Nanobody substitutions against a DinB-like protein

The target is a DinB-like domain-containing protein from Paenibacillaceae.

Target sequence: MNKKELLLHEWDICYDKEDWFPPLCEALKGVTEAEADWRPEGAAANTIRETVRHLTFYKERSLKRLSGENPHYPDGLTNDDTFAAYGERVETWEEEAARLEHVHKAVRAALAELSEDDLERPLTKTTIALTVTSLVVHDAYHIGQIVQIRKLQGSWPARRSFD

Starting nanobody, numbered sequentially rather than by an antibody scheme: EVQLVESGGGLVQPGGSLRLSCAASGFLFNVYDMSWVRQAPGKGLEWVAVINSDGSETDYVDSVKGRFTISRDNAKKSLYLQMNSLRAEDTAVYYCARVLYFYPGSRGPKEDVRGQGTLVTVSS

Here is the predicted structure of the unmutated complex.
């Protein structure tokens, strides 16, 4: 297994390939608008919708950088800002989930076209390979939070009955 | 720099056909969904058609279904719109657009980059 094949494998387990933890498509399965906006108690607690926006933001930024773009963001934009609605869009929950799916698949397609040598090239602070590894760990981290929110709100597990 | 350049517009009689083209550059064309949007005189932007990155799935606004066909050629970094059975209400500036996300059966795709457009006039 070369480095690209390993990274693509890890990328897939974040979204639609079951492994040691539920992928995003399973973790988000059956989430309603109300459940997406439900906020756990706590001053800094984020909703499922806000967490999905946060994941989408970094994946879209990475996709643009992989494409050779230099995306512009407001000066002083913080990590906390990425959980809020940013810009002029107003999305339904279903649109937020579709946006995440589209960018995850687009990053996969971009990675699939890279050579082993390309993976060692810089992508801002670090190599393409290390950036992708960080996004994989970032997905796993936030999937855990999403599942925990669903447990707290009573919408987990998402599985059907045995019958 | 991301660029989308439309061509193929013109004057055509009702019932006629046109084929629009869009040349893309400055980004990985083959990993993005793409769309055509239009703006009729005095109206807002209206979504027309969308195609996913590998060309396997398409969708259309109801008013053009069966008359328009969206397609792409990833090797040529090109997007196309075949417009048949044109009607006066199809008169608009047509824009090629790169899609951020698509949600079927709702407000249509949301785009982040749009070209300068090509004018289609359907008139007797």
């Amino acid at each position: 297994m070369n480095k690209k094949e390993l990274l693509l494998h890890e990328w897939d387990i974040c979204y639609d390939k079951e492994d040691w933890f539920p992928p995003l498509c399973e973790a988000l399965k059956g989430v309603t608008e109300a459940e997406a906006d439900w906020r756990p108690e706590g001053a800094a607690a984020n909703t499922i919708r806000e967490t999905v926006r946060h994941l989408t933001f970094y994946k879209e930024r990475s996709l643009k950088r992989l494409s050779g773009e230099n995306p512009h963001y407001p000066d002083g934009l913080t990590n906390d800002d990425t959980f809020a609605a940013y810009g002029e869009r107003v999305e339904t929950w279903e649109e937020e989930a579709a946006r995440l799916e589209h960018v995850h698949k687009a990053v996969r397609a971009a990675l699939a076209e890279l050579s082993e040598d390309d993976l060692e090239r810089p992508l801002t602070k670090t190599t393409i390979a290390l950036t992708v590894t960080s996004l994989v760990v970032h997905d796993a981290y936030h999937i855990g939070q999403i599942v925990q929110i669903r447990k707290l709100q009573g919408s987990w597990p998402a599985r059907r009955s045995f019958d | 720099e991301v660029q989308l350049v439309e061509s193929g517009g013109g004057l055509v009689q009702p019932g006629g056909s046109l084929r629009l083209s869009c040349a893309a550059s400055g980004f990985l064309f083959n990993v993005y969904d793409m769309s055509w949007v239009r703006q009729a005189p005095g109206k807002g932007l209206e979504w027309v058609a969308v195609i996913n990155s590998d060309g396997s799935e398409t969708d259309y606004v109801d008013s053009v279904k069966g008359r328009f066909t969206i397609s792409r050629d990833n090797a040529k970094k090109s997007l196309y719109l075949q417009m048949n059975s044109l009607r006066a209400e199809d008169t608009a500036v047509y824009y090629c657009a790169r899609v951020l996300y698509f949600y079927p059966g709702s407000r249509g795709p949301k785009e982040d980059v749009r070209g300068q457009g090509t004018l289609v006039t359907v008139s007797s």

All structures and binding effects here are computed, and would take experiments to confirm.

Tyr101Leu + Arg107Phe ranks far lower than the starting design, which remains the incumbent. In the binder's CDR3, Tyr101 hydrogen-bonds to target Glu91 and lies against Glu95, Arg99 and His102, while binder Arg107 forms a salt bridge with target Glu95. The variant cannot be placed reliably on the target, plausibly because it gives up a broad ring, a hydroxyl and a complementary charge at once.

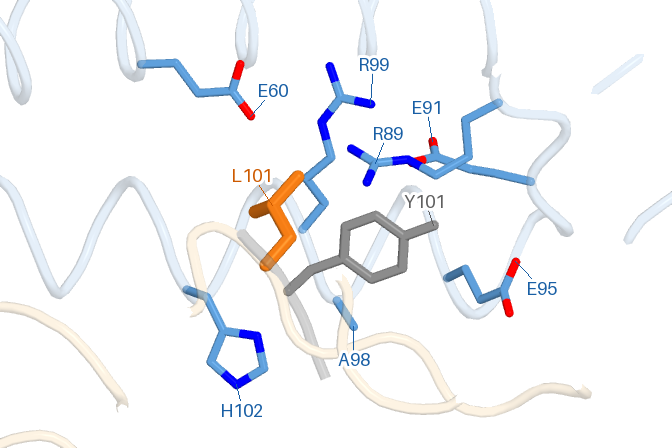
Tyr101Leu, with the old side chain in gray, the new one in orange, and target residues including Glu91, Glu95, Arg99 and His102 in blue. Throughout, dashed lines are the polar contacts of just the one model drawn; only those that persist from model to model count as bonds in the text.

With Asn30Thr + Tyr101Arg, the modelled interaction gets much weaker. The incumbent's Asn30, in CDR1, hydrogen-bonds to target Glu113. Arginine at binder position 101 might seem suited to the nearby target glutamates, but it lacks tyrosine's ring and could be repelled by target Arg99. No dependable pose emerges to test that idea.

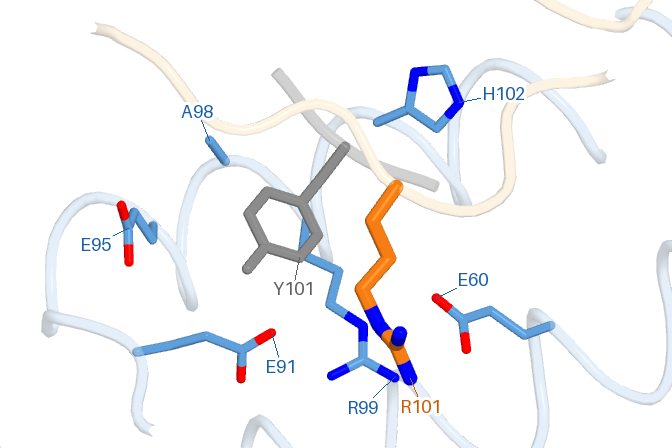
Tyr101Arg beside target Glu91, Glu95, Arg99 and His102.

Phe27Ala + Leu28His, both in CDR1, is expected to be a weaker binder. Phe27 only grazes target Ser67 and Glu69, whereas Leu28 rests against target Ser67 and Ala110. The variant's placement is uncertain. Removing one hydrophobic side chain and making its neighbour polar may loosen this end of the interface.

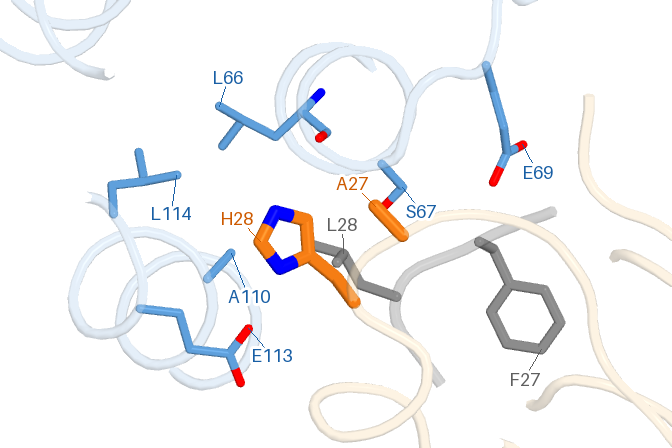
Phe27Ala + Leu28His with target Ser67, Glu69 and Ala110.

Phe102Leu + Asp112Leu ranks far below the incumbent. In CDR3, Phe102 makes a backbone hydrogen bond with target His102, and Asp112 pairs with target Lys64. Leucine cannot form that salt bridge, and although it could keep a backbone bond, it may support the loop differently from a ring. The prediction settles on no clear binding mode.

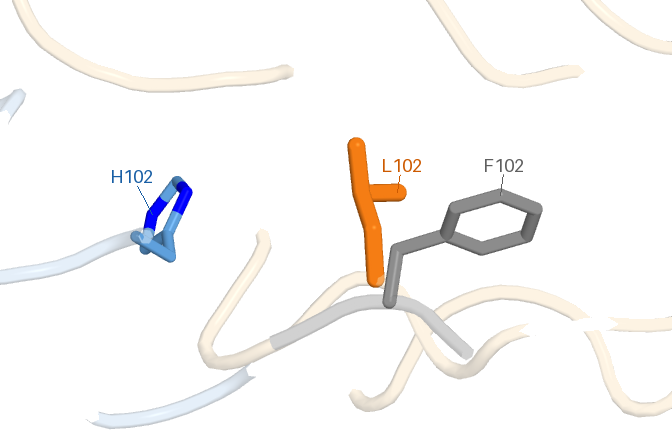
Binder Phe102Leu next to target His102.

Phe27His + Phe102Thr weakens the modelled interaction. Neither phenylalanine ring makes much contact with the target, yet the design has no trustworthy pose without them. The contacts do not explain this, though the rings may help shape their own loops.

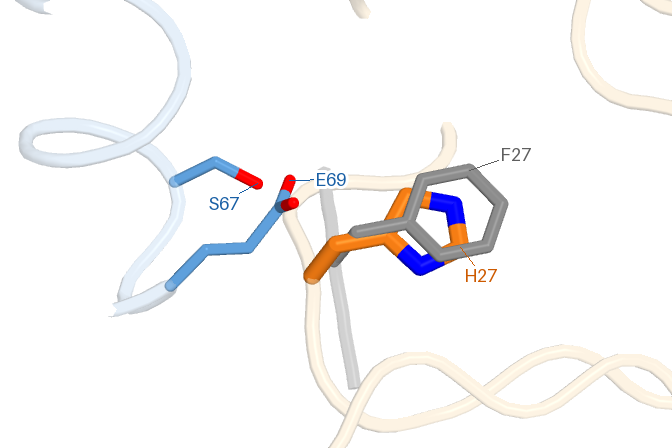
Phe27His near target Ser67 and Glu69.

Asp33Trp + Phe102Tyr ranks higher and becomes the incumbent. Asp33 in CDR1 scarcely reaches target His102, while tryptophan packs against it, and a broad indole is a plausible partner for a histidine ring. Binder Tyr102 keeps the backbone hydrogen bond to the same histidine. Elsewhere, binder Lys110 comes close to the like-charged target Arg89. The new packing may account for the gain, but neither substitution is tested alone.

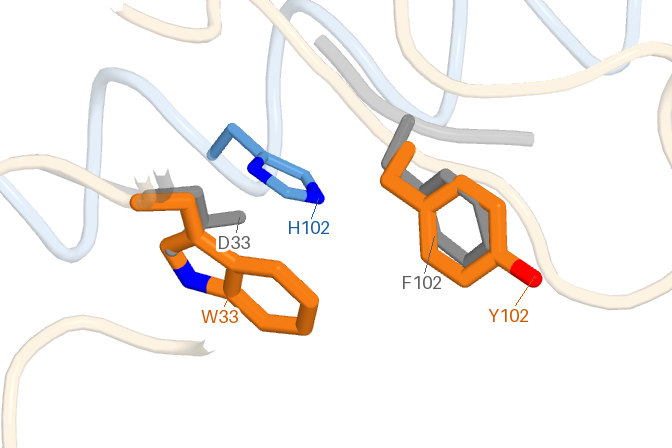
Asp33Trp + Phe102Tyr around target His102.

Leu100Ile + Tyr101Phe is expected to bind much more weakly than the new incumbent. Leu100 in CDR3 has only glancing contact with target Glu60, Arg99 and His102. Both changes look conservative, but phenylalanine lacks the hydroxyl that bonds to target Glu91, and isoleucine branches closer to the backbone, which could strain the loop. With no reliable pose, either remains a possible cause.

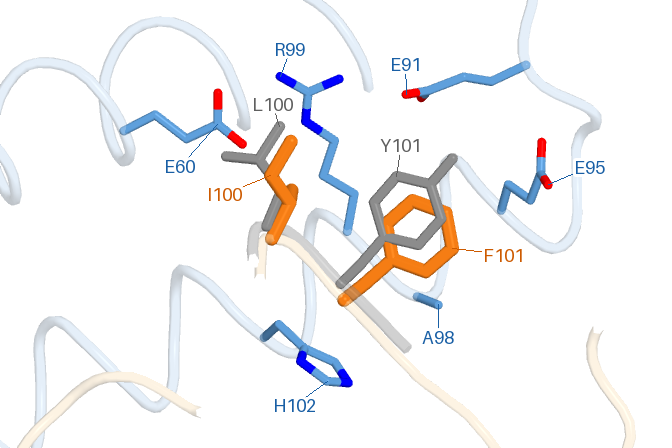
Leu100Ile + Tyr101Phe among target Glu60, Glu91, Arg99 and His102.

For Leu100Trp + Tyr102Thr, the modelled interaction is far weaker. The design puts a bulky ring at a lightly contacting position and removes one from the residue whose backbone bonds to target His102. No convincing complex is predicted, perhaps because this shift of bulk on either side of binder Tyr101 distorts CDR3.

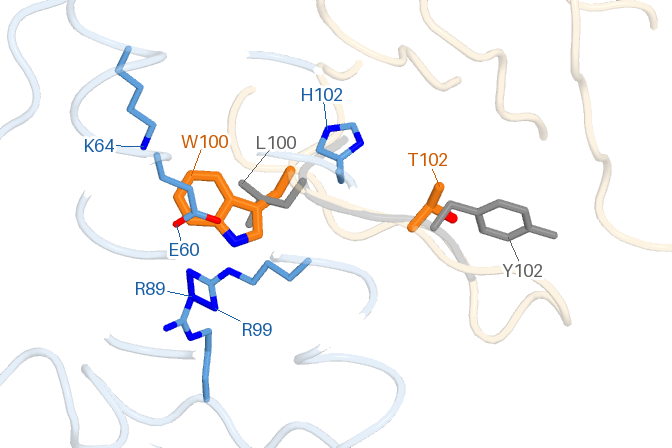
Leu100Trp + Tyr102Thr with target Glu60, Lys64, Arg99 and His102.

Leu100Gln + Tyr103Ile strengthens the modelled interaction, and both substitutions are carried forward. Gln100 lies against target Arg99, which leucine only brushed. Where the incumbent's Tyr103 packs against target Glu94 alone, Ile103 reaches Glu94, Glu95 and Ala98. Binder Val31 also gains contact with target Ala106. A flexible polar side chain probably suits the charged surroundings of Arg99, while compact isoleucine may fit the helix surface beside the small Ala98.

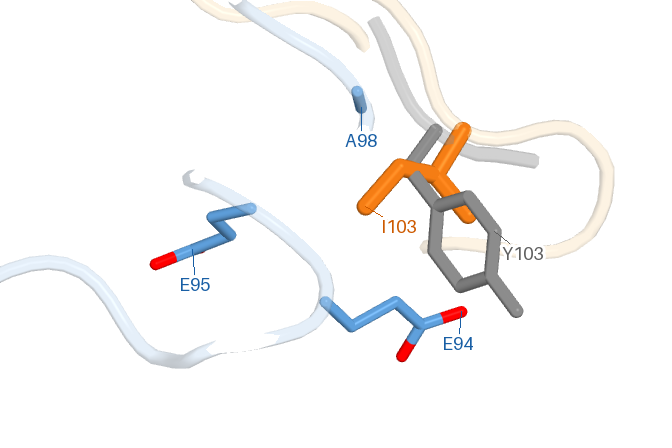
Tyr103Ile against target Glu94, Glu95 and Ala98.

Leu28Ile + Tyr102Asn ranks much lower. Isoleucine preserves the hydrophobic character of Leu28 but changes the shape presented to target Ser67 and Ala110, and asparagine removes the ring at binder position 102. The binding mode is unresolved, as in the earlier designs with a non-aromatic residue there.

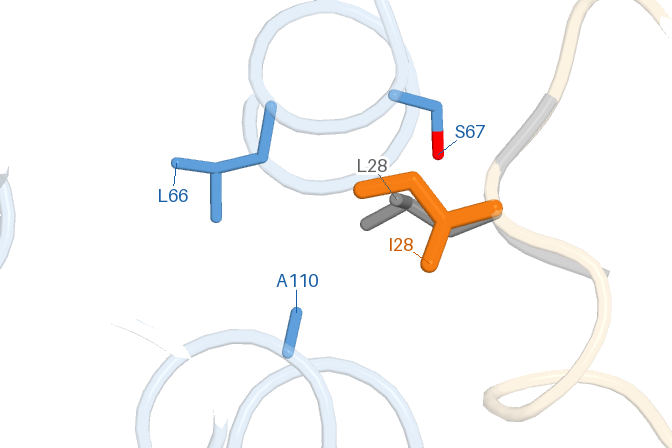
Leu28Ile, laid onto the earlier design's pose, with target Leu66, Ser67 and Ala110.

Ile103Phe + Lys110Leu is expected to be a weaker binder than the incumbent. Phe103 touches the same target residues as isoleucine, and Leu110 in CDR3 settles against target Arg89. Binder Arg107 gains a salt bridge to target Glu95 and a hydrogen bond to the backbone of Val90, but also approaches the positive Arg89. Meanwhile, binder Val31, Gln100 and Tyr101 lose their packing against target Ala106, Arg99 and Ala98, respectively. These losses may outweigh the new contacts.

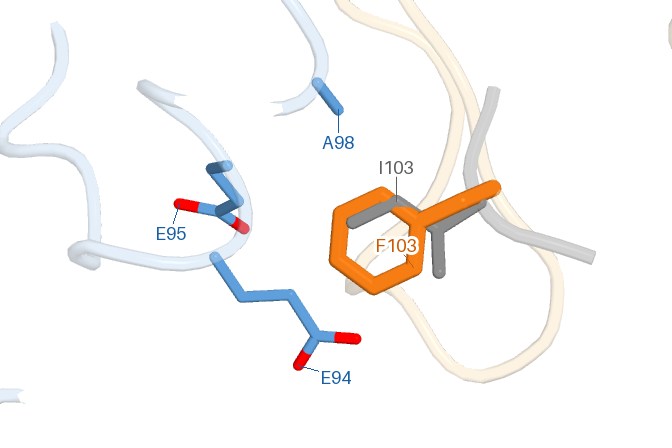
Ile103Phe beside target Glu94, Glu95 and Ala98.

With Tyr101Thr + Tyr102Leu, the ranking drops steeply. The incumbent's Tyr101 spans target Glu95, Ala98, Arg99 and His102, a stretch of helix that threonine is probably too small to cover. The neighbouring binder ring goes too, and the design finds no well-defined position on the target.

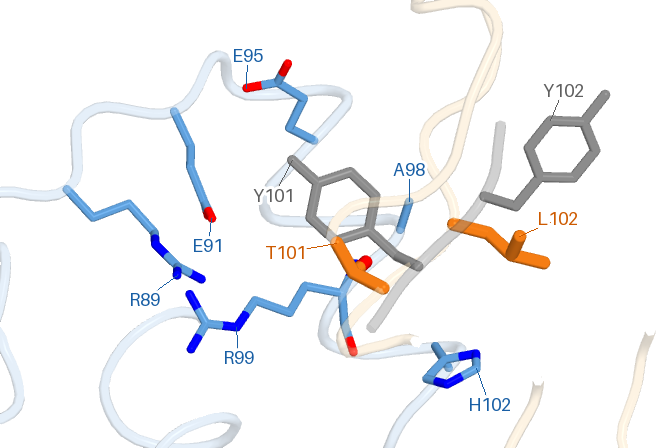
Tyr101Thr + Tyr102Leu with target Glu95, Ala98, Arg99 and His102.

Asn30Arg + Ser53Pro is expected to be a stronger binder and takes over as the incumbent. Arg30 replaces the hydrogen bond to target Glu113 with a salt bridge and also packs against that glutamate. Position 53, in CDR2, makes no consistent target contact as either serine or proline. The charge pairing is the more visible explanation, although an effect of proline on loop shape cannot be excluded.

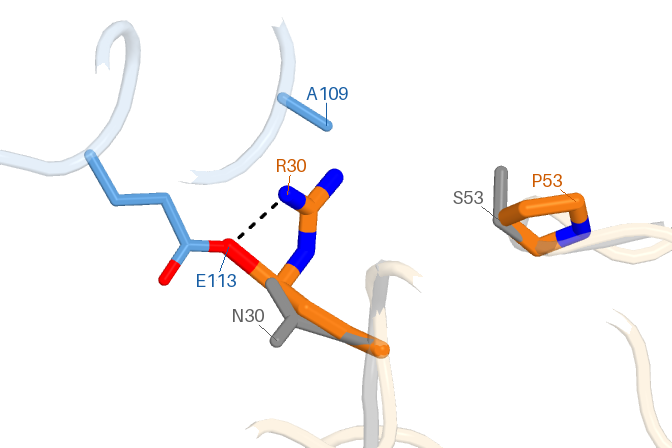
Asn30Arg + Ser53Pro, shown with target Ala109 and Glu113.

Tyr102Phe + Ile103Phe makes the modelled interaction much weaker. Both positions keep their target partners, so their direct contacts do not explain the size of the drop. As in the other Phe103 design, binder Gln100 loses its packing against target Arg99 while binder Arg107 gains a salt bridge to target Glu95, which suggests that CDR3 shifts.

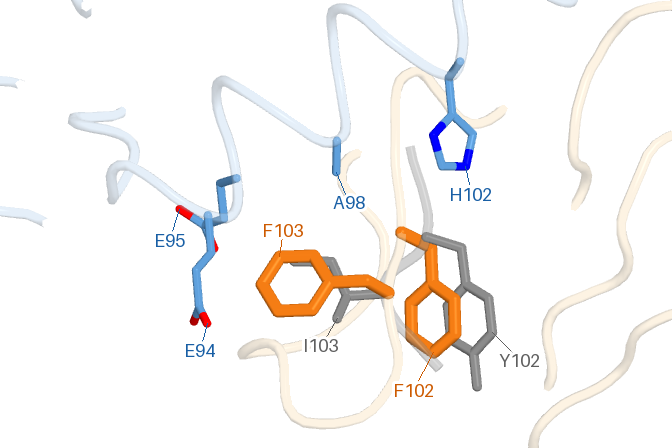
Tyr102Phe + Ile103Phe with target Glu94, Glu95, Ala98 and His102.

Arg30Tyr + Ile103Ser ranks lower. Tyr30 lies against target Ala109 and Glu113 but cannot form the salt bridge, and Ser103 retains only a faint contact with target Ala98. Binder Tyr101 gains a hydrogen bond to target Glu91, and binder Arg107 pairs with target Glu95 while nearing Arg89. These polar gains apparently fail to compensate, especially as Gln100 and Tyr101 also lose packing against target Arg99 and Ala98, respectively.

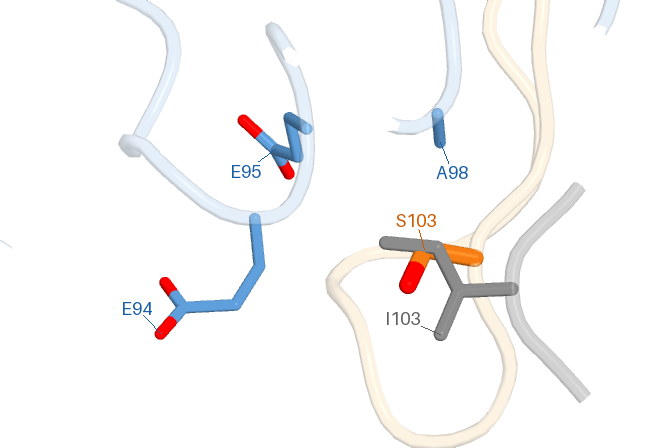
Ile103Ser near target Glu94, Glu95 and Ala98.

Val31Tyr + Tyr101Glu is expected to be a far weaker binder. Val31 in CDR1 sits on target Ala106, Ala109 and Ala110, where tyrosine may be too large. Glutamate at binder position 101 would bring negative charge close to target Glu91 and Glu95. Both explanations are tentative, since the variant has no secure placement.

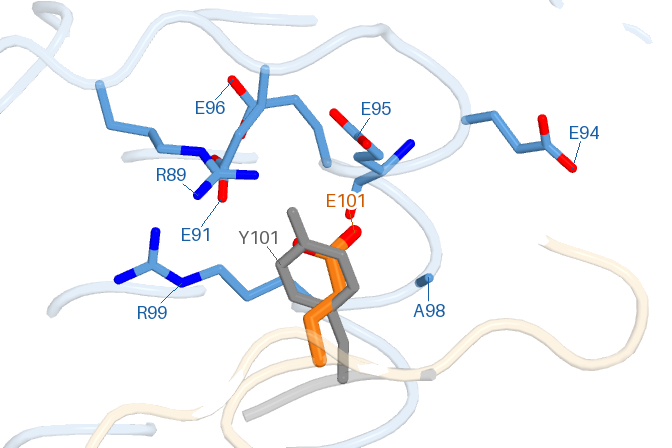
Tyr101Glu, laid onto the earlier design's pose, with target Glu91, Glu95, Ala98 and Arg99.

With Ile103Tyr + Pro109Arg, the modelled interaction weakens sharply. Restoring tyrosine gives up isoleucine's fit against target Glu94, Glu95 and Ala98. Pro109 has no lasting target contact but may restrain CDR3. Earlier designs with Tyr103 have a defined pose and this one does not, so tyrosine is unlikely to be the whole explanation.

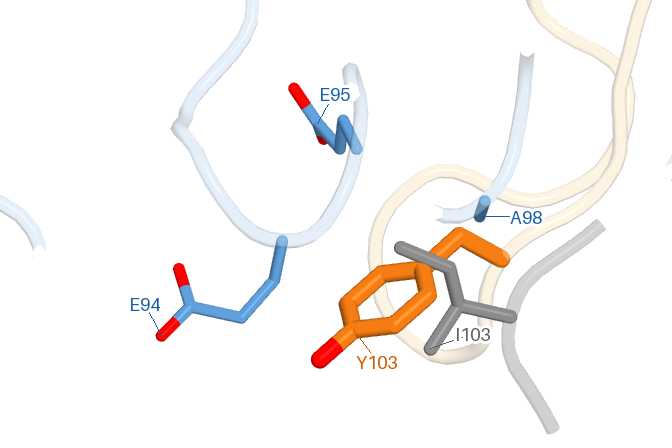
Ile103Tyr beside target Glu94, Glu95 and Ala98.

The best design overall carries Asn30Arg + Asp33Trp + Ser53Pro + Leu100Gln + Phe102Tyr + Tyr103Ile. It ranks far higher than the start, and its interface is predicted with confidence.

Final sequence: EVQLVESGGGLVQPGGSLRLSCAASGFLFRVYWMSWVRQAPGKGLEWVAVINPDGSETDYVDSVKGRFTISRDNAKKSLYLQMNSLRAEDTAVYYCARVQYYIPGSRGPKEDVRGQGTLVTVSS

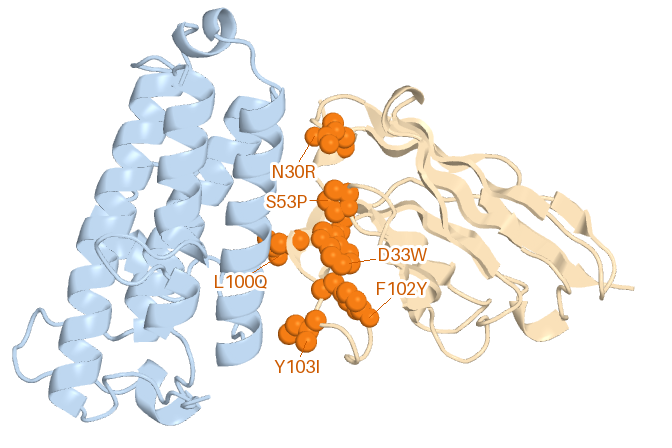
The whole final complex, with the target in pale blue, the binder in pale orange and the side chains that differ from the start as orange spheres.

The predictions favor a CDR3 that fits closely along the target helix from Glu94 to His102. In the binder, that means tyrosine at 101 for broad contact, glutamine at 100 against target Arg99, an aromatic residue, preferably tyrosine, at 102, and compact, hydrophobic isoleucine at 103. In CDR1 they favor tryptophan at 33 against target His102, arginine at 30 opposite target Glu113, and keeping Leu28 and Val31 on the target's alanine-rich patch, with Phe27 beside target Glu69. Binder Val2 and Arg98 also contact Glu69, and binder Tyr32 meets target Leu63, but these positions are not varied.

The predictions disfavor designs that replace Tyr101, remove the ring at 102, or exchange Ile103 for an aromatic residue or serine. An added salt bridge from binder Arg107 does not rescue designs that lose packing around target Ala98 and Arg99. Because every substitution is tested in a pair, these preferences are inferences, firmest where several designs agree.